Scientist: The target is a bacterial DUF4287 domain-containing protein: MIRTMNIEAIERGIGRSWTEVEKFLASIDAKEKSHKEIAQALQDAGLAKDWWAQSATVAFEQLIGRRVPGQDCDGRFQTSASKTVAGTMDEARDKWVALIGTAEDFSGVGISRGPELSETDKWRYWRCGLADGSRVNVNIYEKAPGKSALSLQHEKLETPEQLDHWKSFWKATLGQLS

The starting minibinder is: MFWQYVFKLKMDYKNADDALEKAKKFLKKVKGIKNVKIEPPFVYFIADDGQKYRAGPNGKSLSIRQLVDD

The two are predicted to dock like this:
Amino acid sequence: MIRTMNIEAIERGIGRSWTEVEKFLASIDAKEKSHKEIAQALQDAGLAKDWWAQSATVAFEQLIGRRVPGQDCDGRFQTSASKTVAGTMDEARDKWVALIGTAEDFSGVGISRGPELSETDKWRYWRCGLADGSRVNVNIYEKAPGKSALSLQHEKLETPEQLDHWKSFWKATLGQLS
Amino acid sequence: MFWQYVFKLKMDYKNADDALEKAKKFLKKVKGIKNVKIEPPFVYFIADDGQKYRAGPNGKSLSIRQLVDD
Repeated sequence: MIRTMNIEAIERGIGRSWTEVEKFLASIDAKEKSHKEIAQALQDAGLAKDWWAQSATVAFEQLIGRRVPGQDCDGRFQTSASKTVAGTMDEARDKWVALIGTAEDFSGVGISRGPELSETDKWRYWRCGLADGSRVNVNIYEKAPGKSALSLQHEKLETPEQLDHWKSFWKATLGQLS
Repeated sequence: MFWQYVFKLKMDYKNADDALEKAKKFLKKVKGIKNVKIEPPFVYFIADDGQKYRAGPNGKSLSIRQLVDD
């Protein structure tokens, strides 16, 4: 299940061997640098950019045991779930709000901020913060006439063990929408 | 299946719609990426590893996620 970056794909994308990338990373003491610093250094040196600088940085972090798949660049984790329902995106938002009701917590973790609703022409948003410092976002849009999608992200989780729990929790919660 | 976080790409955009259009334009230029399609709120694509990915706006970035099996 845990995904390791494909080194051969990175080599093809940047036109350089992984050995050359490793020599550069050693030369800057990359093990002591943050993800952002490593990615920037690769770009500044002209060795990789954008997609490939990020891919190479993640690959290096995985090889030295510093990066678990699913972990973001600040050491926190996130997971997601989605559901498509009949109706407009306003109807989908209303169904979501009705489902969660006056909840004061999710799975025993209290709501510390929000929930808050917002919108643009094409989107409806629901956001809240939880007491453990994590946050939940739901993005709602019309997928097709008469069908809308709810895309949920649970971000800033502190441990990878929380991912399976929250993925299952939100999948079940979204599954209650009709 | 679920969408597992991979990394973020910095990208300046004005709103979600702008983010998706810029993401599509950018991803089409990345060697090995194909089948780039906007399906709001995301841009879906296949990378050179043959796996399905999506990009979505998140702050001043695009969050890149890969479709993985449970």

Colleague: All structures here are predicted, and every binding outcome is computed from them rather than measured.

Scientist: What do Y5F and D48R do to the binder?

Colleague: The mutant scores below the start. Binder Tyr5 originally rests against target Gln71, Asp72 and Gln78, while binder Asp48 forms a salt bridge with target Arg12. Losing the hydroxyl or facing arginine with arginine could hurt, but there is no reliable pose to inspect.

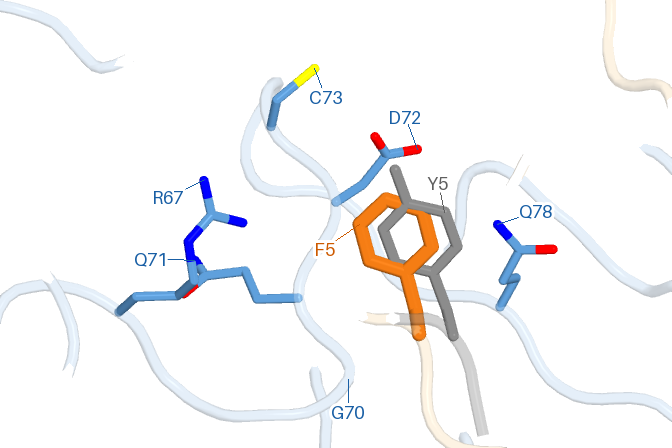
Y5F near target Gln71, Asp72 and Gln78, with the old side chain gray, the new one orange and target residues blue. Only one of the repeated predictions is pictured each time, with dashes for its possible hydrogen bonds; a bond that most other predictions lack is treated as absent in the text.

Scientist: How about D17S?

Colleague: Predicted affinity is about the same. Serine gives up the salt bridge from the binder's first helix to target Lys122, suggesting that this pairing is dispensable. The start remains the working design.

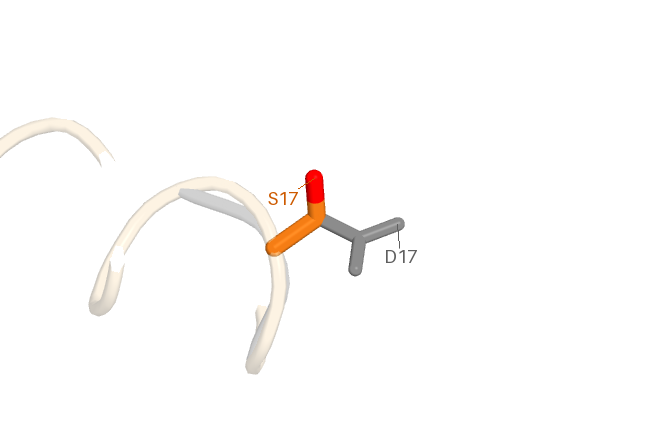
D17S, with the old binder overlaid on the new pose and no target residue near enough to draw.

Scientist: And F45W with N58D?

Colleague: The modelled interaction gets weaker. Beforehand, binder Phe45 touches target Trp51, and binder Asn58 hydrogen-bonds to target Glu155. A larger ring might crowd the tryptophan, and aspartate might repel the glutamate, though the mutant's placement is uncertain.

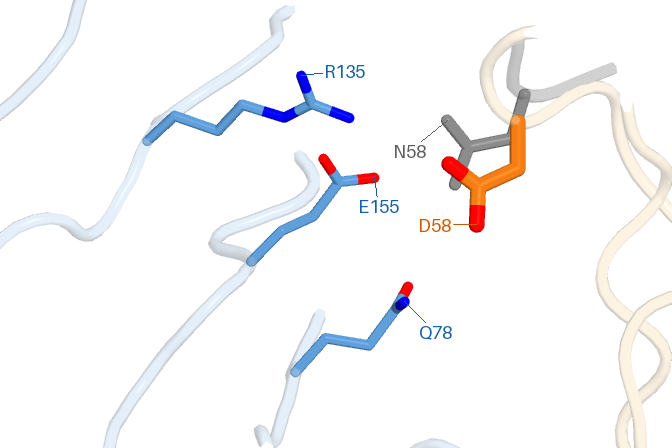
N58D with target Gln78, Arg135 and Glu155.

Scientist: What about D17T with D70P?

Colleague: It scores about level with the start, so neither is kept. Binder Thr17 only grazes target Lys122, again suggesting the salt bridge adds little. The binder's last residue hardly reaches the target in either form.

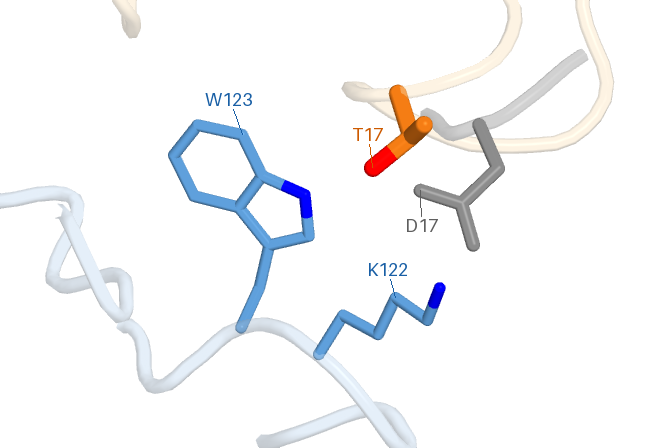
D17T beside target Lys122 and Trp123.

Scientist: What happens with V6Y and G56L?

Colleague: Predicted affinity is higher, and this becomes the working design. In the binder's first strand, Val6 contacts target Met5 and makes a backbone hydrogen bond to Arg67; tyrosine instead hydrogen-bonds to target Ser55 and leans on Val58. In the fourth strand, binder Leu56 reaches target Gln153, where glycine has no lasting contact. Either mutation could supply the gain.

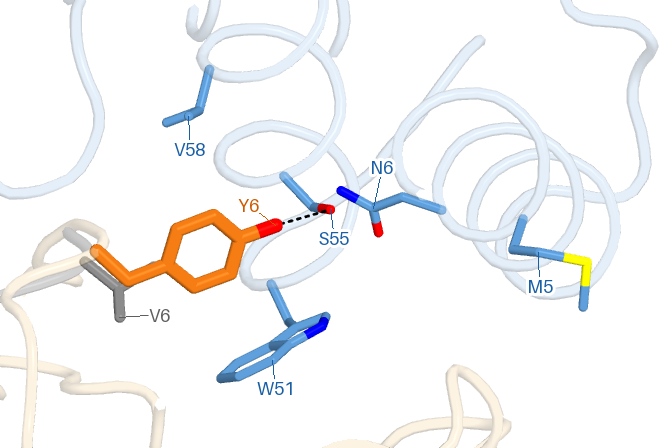
V6Y among target Met5, Trp51, Ser55 and Val58.

Scientist: From there, what does Y6A do?

Colleague: It scores below the working design. No dependable pose emerges, but a methyl group presumably cannot replace tyrosine's contacts with target Ser55 and Val58.

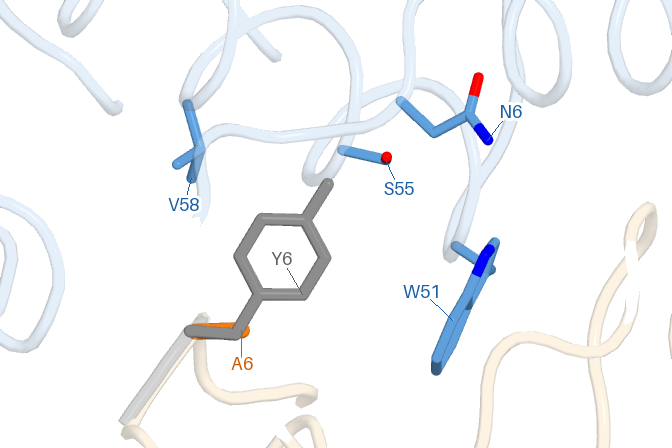
Y6A with target Trp51, Ser55 and Val58.

Scientist: And Y5L with A16L?

Colleague: Predicted affinity is far lower. In the working design, binder Tyr5 lies across target Gly70, Gln71, Asp72 and Gln78, and binder Ala16 sits against target Trp123. Leucine may cover the first patch poorly or overfill the second, but the mutant cannot be placed with confidence.

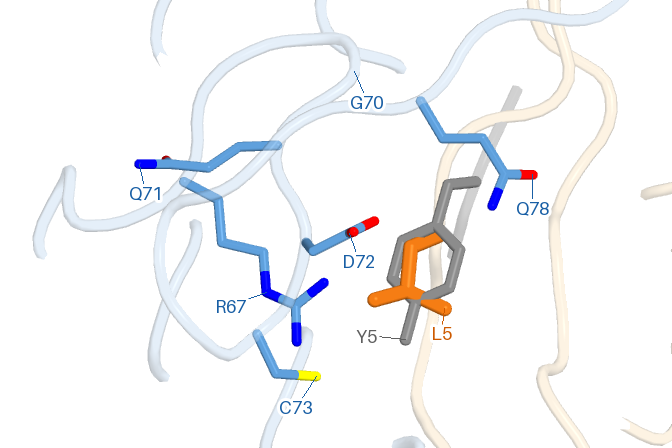
Y5L near target Gly70, Gln71, Asp72 and Gln78.

Scientist: How does Y6H fare with P40L?

Colleague: The modelled interaction weakens. Histidine may be too short to reach target Ser55, while leucine replaces a rigid loop proline that meets target Trp123 and Tyr141. Without a trustworthy pose, both explanations are tentative.

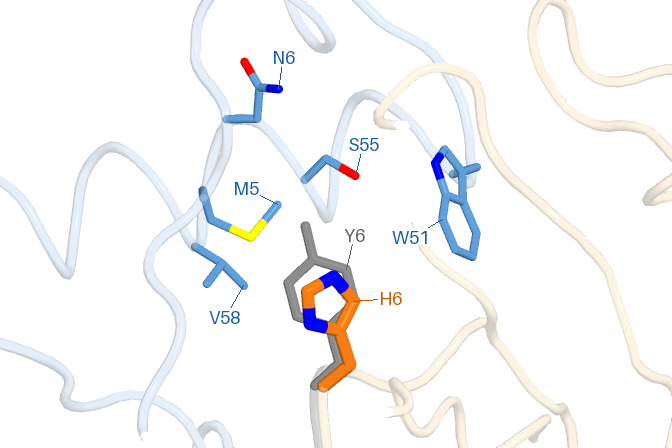
Y6H among target Met5, Trp51, Ser55 and Val58.

Scientist: What about Y6F with F42Y?

Colleague: That pair scores below the working design. Binder Phe6 settles against target Met5 and Trp51 without the hydrogen bond to Ser55, while binder Tyr42 gains one to target Ser151. This suggests the Tyr6 hydroxyl matters, though the pair does not isolate it.

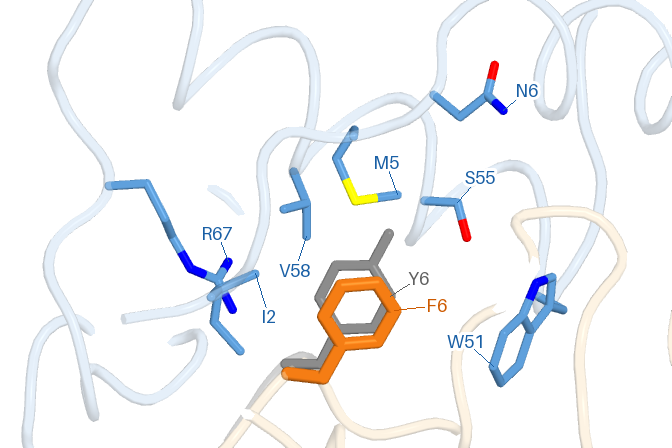
Y6F with target Met5, Trp51, Ser55 and Arg67.

Scientist: And Y6L with K10E?

Colleague: Predicted affinity is lower, so Tyr6 stays. Binder Leu6 makes a backbone hydrogen bond to target Arg67 but misses Ser55 and Val58, and binder Glu10 merely brushes target Lys36. A ring with a polar tip seems the best fit at position 6.

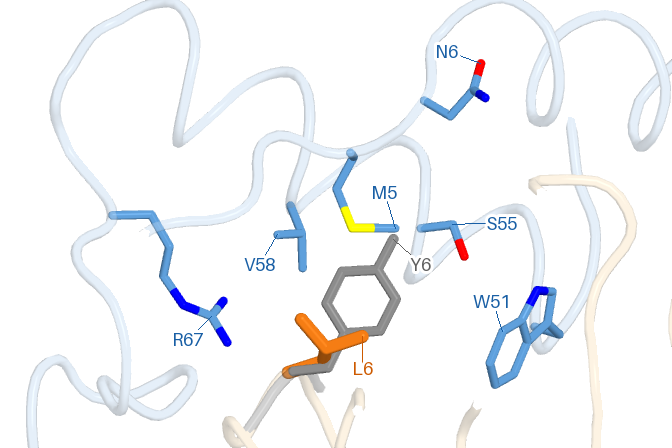
Y6L near target Ser55, Val58 and Arg67.

Scientist: What does K31H do?

Colleague: The modelled interaction gets much stronger, and the mutation is carried forward. This loop position makes the same backbone hydrogen bond to target Trp52 as before, so its own contacts don't explain the gain. Elsewhere, binder Ala16 gains a backbone hydrogen bond to target Trp123, and binder Asp17 bonds to target Thr120 and the Asp121 backbone. Binder Pro40 loses contacts, so the binder may be seating itself differently.

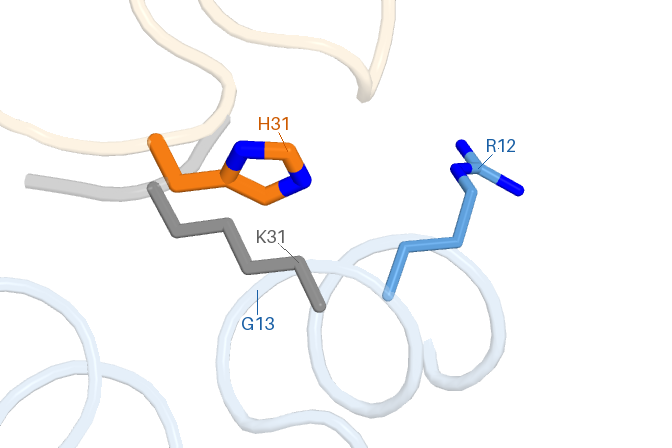
K31H beside target Arg12 and Gly13.

Scientist: How about F26K?

Colleague: It scores far below the working design. In the binder's first helix, lysine replaces ring packing against target Asp50 with a salt bridge. Meanwhile, binder Tyr6 and Asp17 lose their hydrogen bonds to target Ser55 and Thr120, respectively. The ring may support the wider interface in a way that a charge pair cannot.

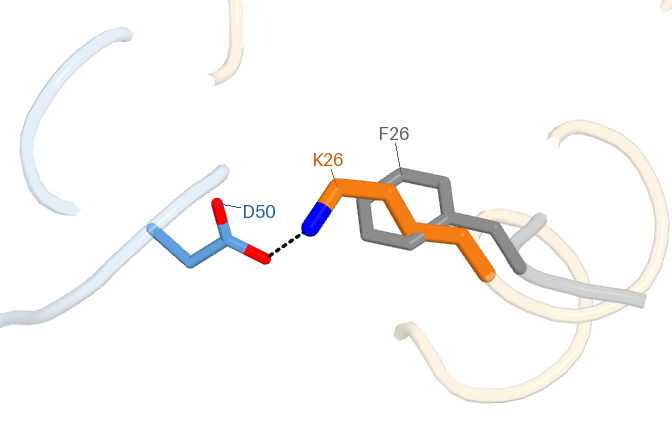
F26K with target Asp50.

Scientist: And F2Y with N58L?

Colleague: Predicted affinity is much lower. Beforehand, binder Phe2 only skims target Lys167, and binder Asn58 lightly touches target Arg127, Asn139 and Glu155. Leucine may suit that polar patch badly, but the pose is too uncertain to tell.

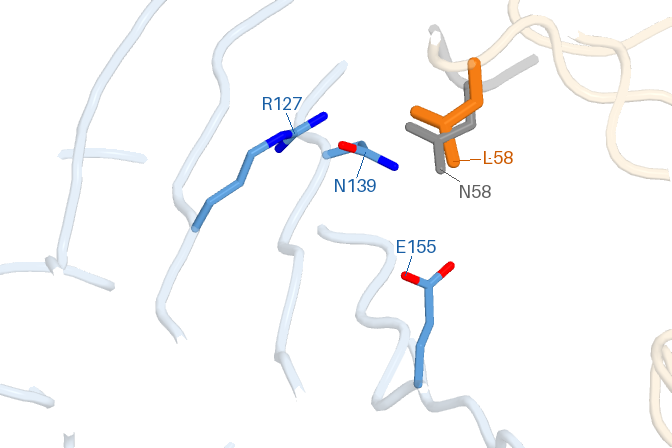
N58L among target Arg127, Asn139 and Glu155.

Scientist: What comes of F26L with L56M?

Colleague: The modelled interaction gets far weaker. Binder Leu26 loses touch with target Asp50, and binder Met56 contacts target Trp123 instead of Gln153. Binder Asp17 again loses its bond to target Thr120. That fits a supporting role for Phe26, although methionine may share the blame.

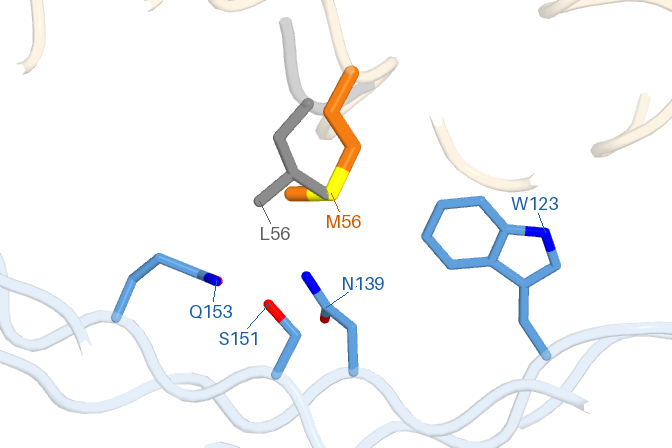
L56M with target Trp123, Asn139, Ser151 and Gln153.

Scientist: What about E39D with A47M?

Colleague: This mutant scores far above the working design and replaces it. Neither original residue holds a stable contact. Now binder Asp39, in the second strand, forms a salt bridge with target Lys143, and binder Met47, in the third, lies against target Trp51 and Trp52. The shorter acid may position its charge better, and flexible, nonpolar methionine suits aromatic surfaces, but their contributions cannot be separated.

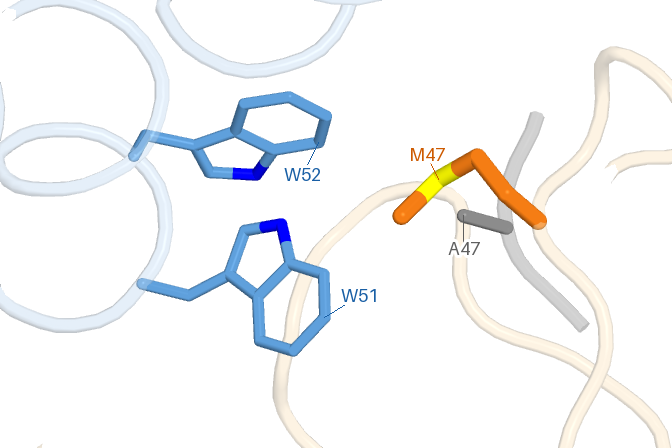
A47M beside target Trp51 and Trp52.

Scientist: And D17E with L56S?

Colleague: Predicted affinity comes out far lower. Binder Asp17 hydrogen-bonds to target Thr120 and the backbone of Asp121 and Lys122; the longer glutamate trades that network for a salt bridge to Lys122. Binder Ser56 also gives up leucine's contact with target Gln153. Either loss could matter.

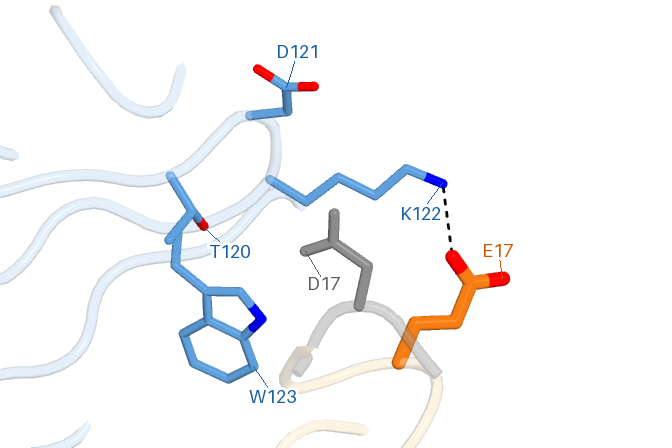
D17E near target Thr120, Asp121, Lys122 and Trp123.

Scientist: How do F7I and L9V fare?

Colleague: They make the modelled interaction much weaker. Binder Phe7 and Leu9 both cover target Trp51 and Gln54, with the ring also reaching Ser55 and Val58, and the leucine Asp50. Smaller side chains probably leave gaps, though no reliable pose confirms it.

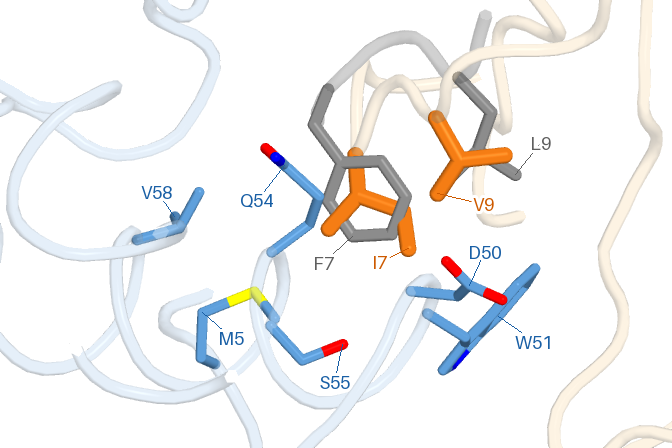
F7I and L9V with target Asp50, Trp51, Gln54, Ser55 and Val58.

Scientist: Which design is best overall?

Colleague: The one carrying V6Y, K31H, E39D, A47M and G56L, which scores far above the start: MFWQYYFKLKMDYKNADDALEKAKKFLKKVHGIKNVKIDPPFVYFIMDDGQKYRALPNGKSLSIRQLVDD

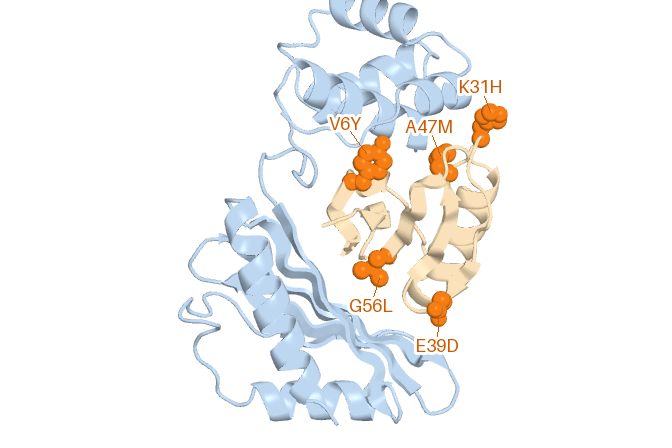
The final complex, with the target pale blue, the binder pale orange and side chains that differ from the start as orange spheres.

Scientist: So what does this target want from a binder?

Colleague: The predictions favor broad nonpolar coverage of target Trp51 and Trp52, supplied by binder residues including Phe7, Leu9, Val30, Phe45 and Met47. They favor tyrosine at binder position 6, reaching target Ser55 and Val58, along with phenylalanine at 26 and histidine at 31, both of which may act indirectly.

Paired mutations give less certain support for binder Tyr5 against the target loop around Gln71, a small residue at 16, Asp17 hydrogen-bonding near target Thr120, Asp39 opposite target Lys143, Leu56 against target Gln153, and neutral, polar Asn58.

The predictions argue against shrinking the first strand's contact residues, and against trading packing or several hydrogen bonds for a salt bridge.